# Changing a minibinder against a bacterial four-helix bundle protein

The target, a bacterial four-helix bundle protein: MAGNSNFQKIGDLFQGPSGPKPPAYQWQDLALKIIADLNVPNYKRNSVFKICKENSRELVEKCLDDTKELATGESWKYFFKLAAKKK

The starting 80-residue binder: NDDDNEVVDESLLDIIIEMVLAYFHTLGDPRLALEIVQDLKKHYERKYAREGDPLILKIVNNLKEMDKALKKIVKKMEAQ

Modelled complex:
């Protein structure tokens, strides 16, 4: 349930915690893992979701593995640089 | 700064909505979802003030609506 133009209110997406849940996708689980592993700040979390949705899982996992091996300092910045290069 | 390299296109709002729903429904953490929405709202408000991009304004307006909806839900959760 991703579209926003057909809802009467954006708040209809949040029908309470007991409402039906949207389908979980494996790329979303990967995005959540990357955010946790690299301590991605809140304002950049959507950028991780975009990367995971728009690139092959293999490319994203390679970027994550390389980041864990090679990054110094803020590893989430290193991850974004790698993902931008590999398009 | 680092957000100067961000591609802002029609898919960005959909990605934000999908992400917030993942935190709200999949992780079941409305407080974290609200926190993320509020930080994103501040971020894109600053970006809109600098750039004036109508796509960014659309994102800001939708984040404001998510903020309102999530605040109500979190308030209900915190009430007895």
């Amino acid at each position: 349930m991703a579209g926003n133009s057909n809802f009467q209110k954006i708040g209809d997406l949040f029908q309470g915690p007991s409402g039906p849940k949207p389908p979980a996708y494996q790329w979303q689980d990967l995005a959540l893992k990357i955010i946790a592993d690299l301590n991605v700040p809140n304002y950049k979390r959507n950028s991780v979701f975009k990367i995971c949705k728009e690139n092959s899982r293999e490319l994203v996992e390679k970027c994550l593995d390389d980041t864990k091996e090679l990054a110094t300092g803020e590893s989430w910045k290193y991850f974004f640089k790698l993902a931008a290069k590999k398009k | 700064n680092d957000d100067d390299n961000e591609v802002v296109d029609e898919s960005l709002l959909d990605i934000i909505i999908e992400m917030v729903l993942a935190y709200f429904h999949t992780l079941g953490d409305p407080r974290l979802a609200l926190e993320i929405v509020q930080d994103l709202k501040k971020h894109y408000e600053r970006k809109y003030a600098r750039e004036g991009d109508p796509l960014i304004l659309k994102i800001v307006n939708n984040l404001k609506e998510m903020d309102k909806a999530l605040k109500k839900i979190v308030k209900k959760m915190e009430a007895q």

The binder's first helix lies across a hydrophobic site that includes target Leu13, Phe14, Leu32 and Phe49, bordered by Arg45, Lys50 and Lys53. Its second helix meets target Asn42 and Tyr43, and its third covers Ile10 and Phe14. All structures and binding outcomes here are computed, not measured.

## p.Ile15Gln, p.Phe24Met and p.Met66Lys

Problem: How does this variant bind compared with the starting design?

Solution: Far more weakly, by prediction, so the start stays. Binder Ile15 originally rests against target Asn46, Phe49 and Lys50, while binder Phe24 and Met66 cover Phe14. Adding polarity to these hydrophobic contacts may hurt, but the variant has no reliable modelled position to inspect.

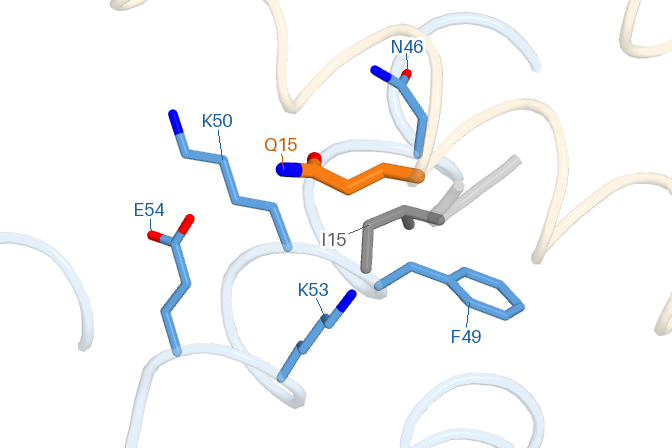
p.Ile15Gln near target Asn46, Phe49 and Lys50, with the old side chain gray, the new one orange and target residues blue. These views use one predicted model apiece and draw its polar contacts as dashes; only those that persist from model to model count as bonds in the text.

## p.Leu55Ala and p.Glu65Trp

Problem: Is this pair predicted to strengthen or weaken binding?

Solution: Strengthen it, and both changes carry forward. In helix 3, Glu65 lies against target Ile10, whereas Trp65 also reaches Phe7, plausibly burying more hydrophobic surface. Position 55 makes no lasting contact either way. Salt bridges also rearrange elsewhere, so the credit stays shared.

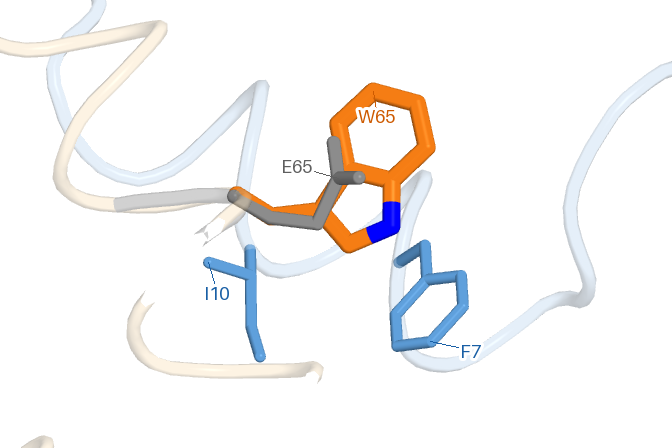
p.Glu65Trp beside target Phe7 and Ile10.

## p.Met19Phe and p.Glu35Tyr

Problem: What's the verdict on these two aromatics?

Solution: Very unfavourable, with much weaker predicted binding, so neither is kept. Binder Met19, in helix 1, fits against target Arg45, Asn46 and Phe49, while binder Glu35 only grazes Asn42. A rigid ring may not fit where methionine bends, though the variant's placement is too uncertain to tell.

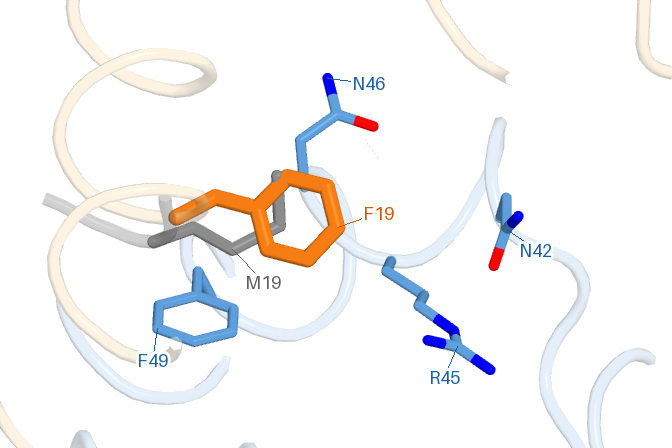
p.Met19Phe among target Asn42, Arg45, Asn46 and Phe49.

## p.Glu6Phe

Problem: How does this change affect the thermodynamic favourability of binding?

Solution: The computed favourability goes down, and Glu6 stays. In the binder's opening loop, glutamate brushes target Asn46, whereas phenylalanine settles against Ser47. That polar surface probably offers a hydrophobic ring little reward.

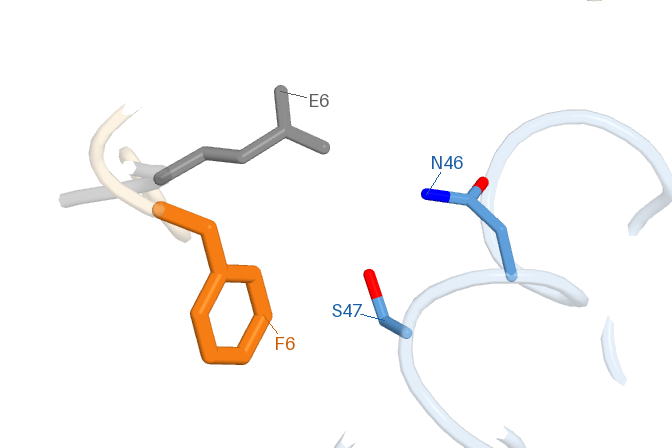
p.Glu6Phe near target Asn46 and Ser47.

## p.Lys58Leu and p.Asn62Trp

Problem: Would these helix 3 changes tighten or loosen the grip?

Solution: Neither, in the model, so they are set aside. Position 62 trades target Ile10 for Phe7, and position 58 stays peripheral. Losses elsewhere, including the salt bridge from binder Asp3 to target Lys44, may cancel any benefit.

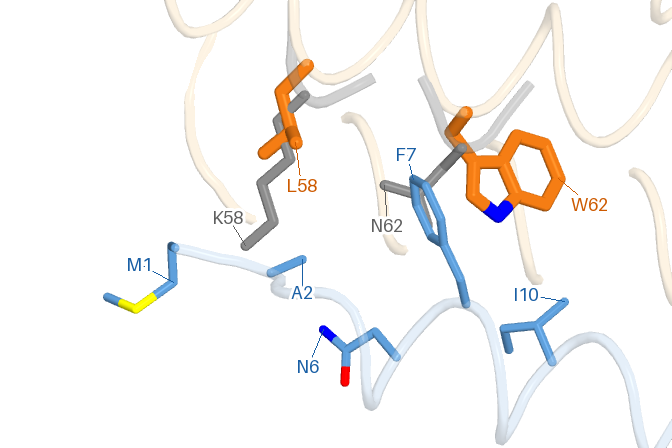
p.Asn62Trp and p.Lys58Leu near target Met1, Ala2, Asn6, Phe7 and Ile10.

## p.Ala22Phe

Problem: Will this change let the binder engage the target more strongly?

Solution: Yes, the prediction is stronger, and this becomes the best design so far. From helix 1, alanine reaches only target Phe49, while phenylalanine also meets Gln28 and Leu32. The ring appears to fill space that a methyl group leaves empty.

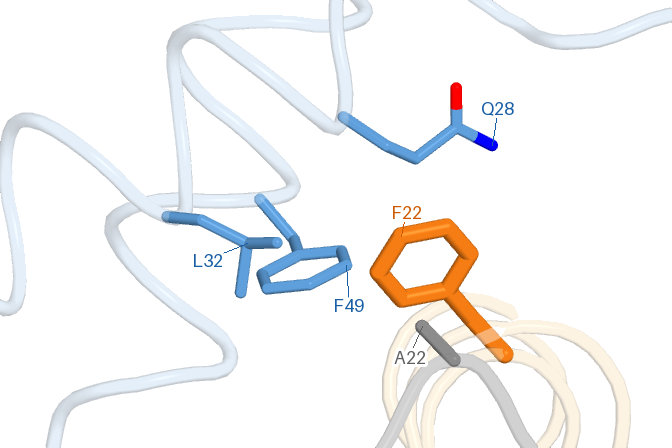
p.Ala22Phe with target Gln28, Leu32 and Phe49.

## p.Ile17Leu, p.Tyr23Met and p.Met66Arg

Problem: How does this variant bind compared with the best design so far?

Solution: Its modelled binding is far weaker, and it is dropped. Binder Tyr23 lies against target Leu32, Arg45 and Phe49 and hydrogen-bonds to Arg45, which methionine merely skims. Binder Arg66 keeps target Phe14 but loses Ile10, and position 17 loses a faint touch on Leu13. The missing tyrosine is a plausible cause, though not an isolated one.

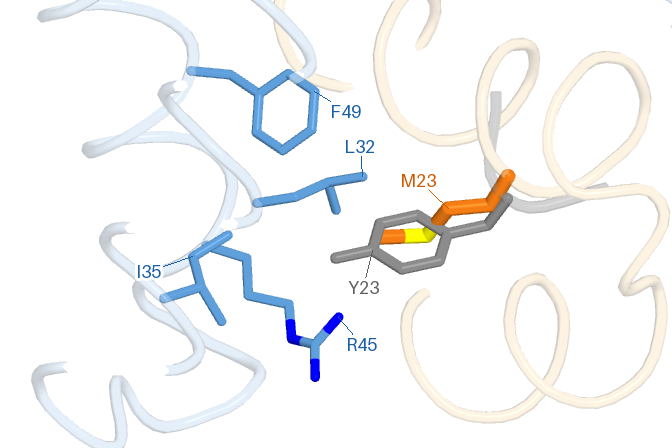
p.Tyr23Met near target Leu32, Ile35, Arg45 and Phe49.

## p.Met19Val and p.Glu35Thr

Problem: Is this pair predicted to strengthen or weaken binding?

Solution: Weaken it greatly, so both are discarded. Binder Val19 retains target Asn46 and Phe49 but no longer reaches Arg45, while position 35 still just grazes Asn42. Methionine's length and flexibility may matter, although both variants at 19 also change 35.

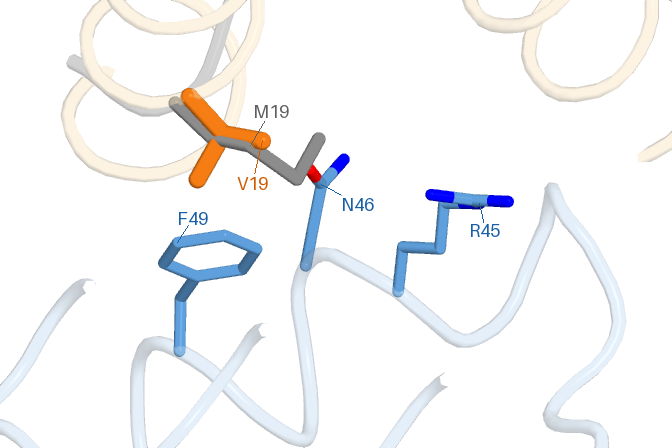
p.Met19Val beside target Arg45, Asn46 and Phe49.

## p.Glu6Ala, p.Ile36Met and p.Tyr44Trp

Problem: What's the verdict on this trio?

Solution: Strongly unfavourable in the prediction, and none is kept. Binder Met36, in helix 2, meets target Asn42 and Arg45 just as isoleucine does. Positions 6 and 44 lose only light contacts, including those with target Asn46. The contacts don't explain so large a drop.

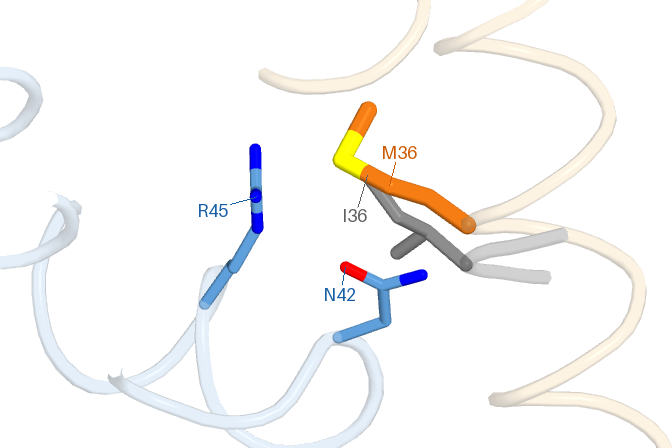
p.Ile36Met against target Asn42 and Arg45.

## p.Leu32Glu and p.Trp65Glu

Problem: How do these glutamates affect the favourability of binding?

Solution: It is predicted to stay about level, so the best design so far stands. Binder position 32 turns a slight touch on target Arg45 into a salt bridge, while position 65 gives up Phe7 and keeps Ile10. The effects may offset each other, or Trp65 may contribute little.

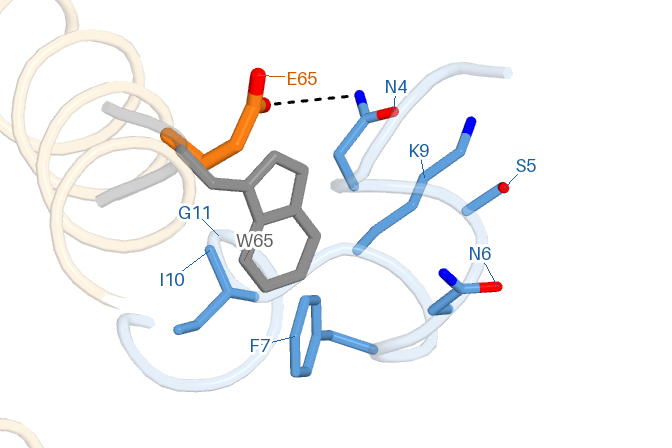
p.Trp65Glu near target Phe7, Ile10 and their neighbours.

## p.Phe22Gln and p.Phe24Ile

Problem: Would these changes tighten or loosen the grip?

Solution: Loosen it, the model suggests, so both phenylalanines stay. Binder Gln22 hydrogen-bonds to target Gln28 but abandons Leu32 and Phe49. Binder Ile24 leaves target Phe14 for Leu13, Gly16 and Pro17, and the binder shifts position. The new contacts apparently cannot replace the aromatic packing.

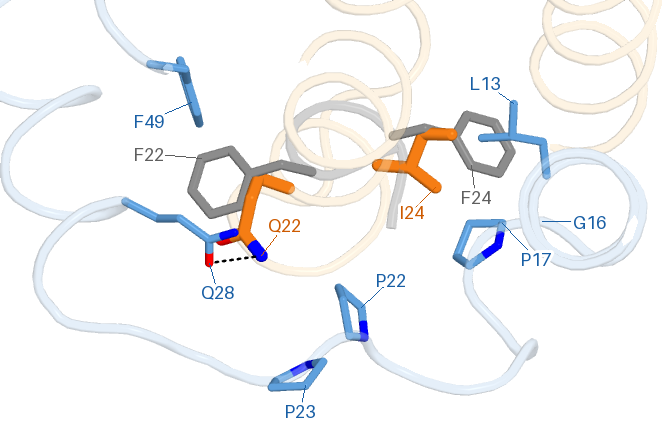
p.Phe22Gln and p.Phe24Ile near target Leu13, Gly16, Pro17, Gln28 and Phe49.

## p.His25Tyr, p.Leu34Phe and p.Lys68Ile

Problem: Will this trio let the binder engage more strongly?

Solution: Yes, stronger binding is predicted, and all three carry forward. Binder Tyr25 keeps histidine's hydrogen bond to the target Leu13 backbone, adds one to the Gln15 backbone, and packs against Leu13 and Pro22 instead of Phe14. Binder Asp9 also regains its starting salt bridge with target Lys50. Positions 34 and 68 make no stable contact, making tyrosine the likeliest contributor, though it is never tested alone.

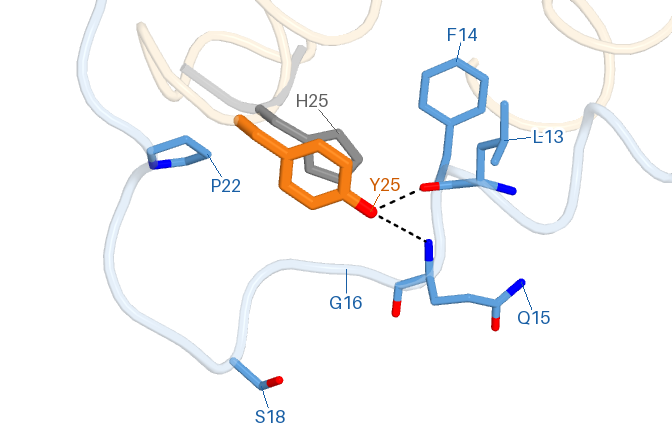
p.His25Tyr beside target Leu13, Phe14, Gln15 and Pro22.

## p.Thr26Lys

Problem: How does this variant bind compared with the best design so far?

Solution: More weakly, as computed, so Thr26 stays. This helix 1 threonine hydrogen-bonds to the target Pro22 backbone and nestles against Pro22, Pro23 and Ala24. Lysine keeps only Ala24, suggesting that this loop suits a short side chain able to hydrogen-bond.

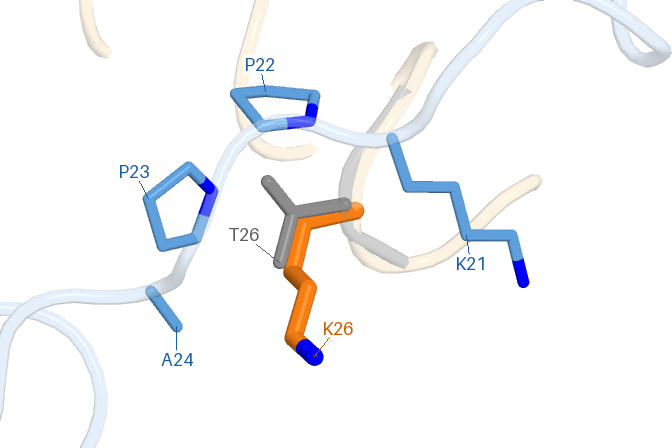
p.Thr26Lys along target Lys21, Pro22, Pro23 and Ala24.

## p.Glu6Asp, p.Phe22Tyr and p.Thr26Val

Problem: Are these conservative changes predicted to strengthen or weaken binding?

Solution: Weaken it, so they are left behind. Binder Tyr22 gains a hydrogen bond to target Asp29 but loses Ala24, and binder Asp6 remains marginal. Binder Val26 resembles threonine without its hydroxyl, and loses target Pro23 and the Pro22 hydrogen bond. That echoes the lysine result, without isolating the cause.

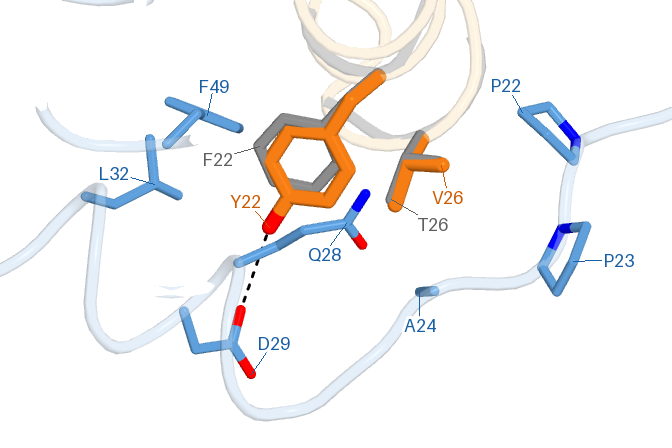
p.Phe22Tyr and p.Thr26Val near target Pro22, Ala24, Asp29, Leu32 and Phe49.

## p.Glu6Gln, p.Phe22Met and p.Ile36Asn

Problem: What's the verdict on this combination?

Solution: Very unfavourable, with far weaker predicted binding, and it is dropped. Binder Met22 keeps target Gln28, Leu32 and Phe49 but loses Ala24. Binder Asn36 hardly reaches target Asn42 and Arg45, where isoleucine sits snugly, and position 6 changes little. Binder Asp9's salt bridge also disappears, so several losses may add up.

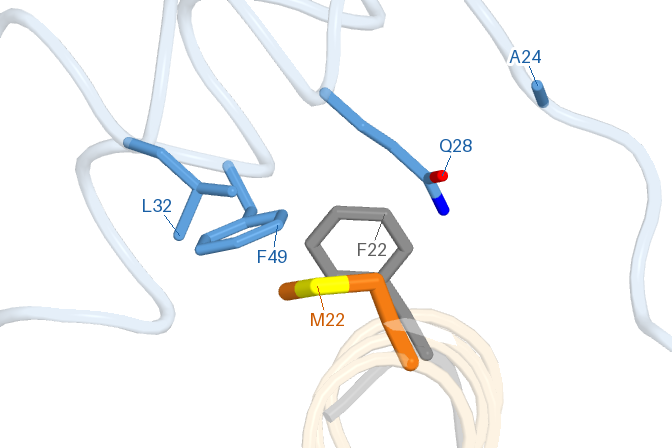
p.Phe22Met with target Ala24, Gln28, Leu32 and Phe49.

## p.Ser11Tyr, p.Ile16His and p.Tyr25Trp

Problem: How do these helix 1 changes affect the favourability of binding?

Solution: The predicted favourability falls, and none is kept. Binder Tyr11 swaps a hydrogen bond to target Lys50 for packing against Lys50 and Glu54, and binder Asp9 loses its salt bridge. Binder His16 adds a hydrogen bond to target Asn46, while binder Trp25 gains Phe14 but loses the Gln15 backbone bond. The polar losses may outweigh the gains.

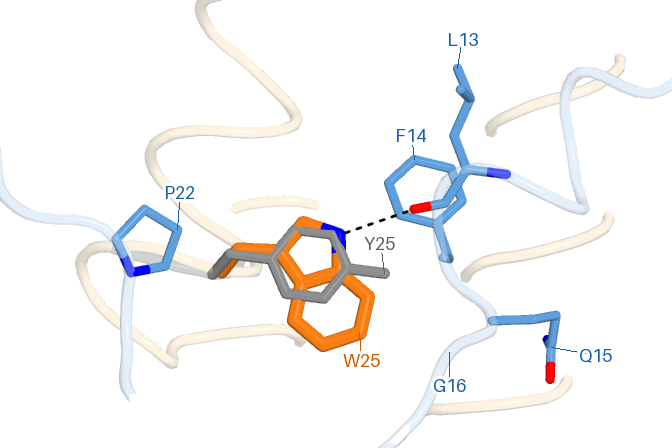
p.Tyr25Trp beside target Leu13, Phe14, Gln15 and Pro22.

## The final design

The best design overall carries p.Ala22Phe, p.His25Tyr, p.Leu34Phe, p.Leu55Ala, p.Glu65Trp and p.Lys68Ile. It is predicted to bind far better than the start, with a confidently modelled interface.

Its sequence: NDDDNEVVDESLLDIIIEMVLFYFYTLGDPRLAFEIVQDLKKHYERKYAREGDPAILKIVNNLKWMDIALKKIVKKMEAQ

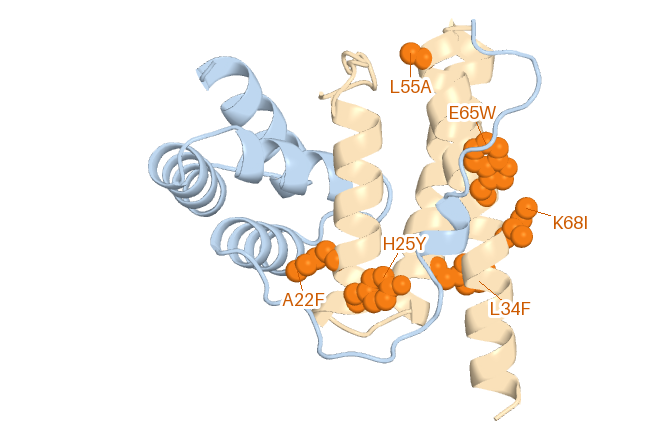
The final complex, with the target pale blue, the binder pale orange and changed side chains as orange spheres.

## What this target wants

The predictions favor a hydrophobic, aromatic-rich face on binder helix 1. Phe22, filling the space by target Gln28, Leu32 and Phe49, has the most direct support. The favored design also surrounds target Phe49 with binder Ile15, a flexible Met19 and Tyr23, and covers target Phe14 with binder Phe24 and Met66. Binder Ile36 supplies packing from helix 2, while the case for Trp65 is less certain.

Around this core, the predictions favor well-placed polar groups: binder Tyr25 and Thr26 bonding to the target's backbone, Tyr23 to target Arg45, and binder Asp9 and Ser11 to target Lys50.

They argue against phenylalanine at binder position 6 and lysine at 26. More tentatively, since these changes come in groups, they discourage replacing Met19, Phe22 or Tyr23, or putting polar or charged side chains at 15, 36 or 66.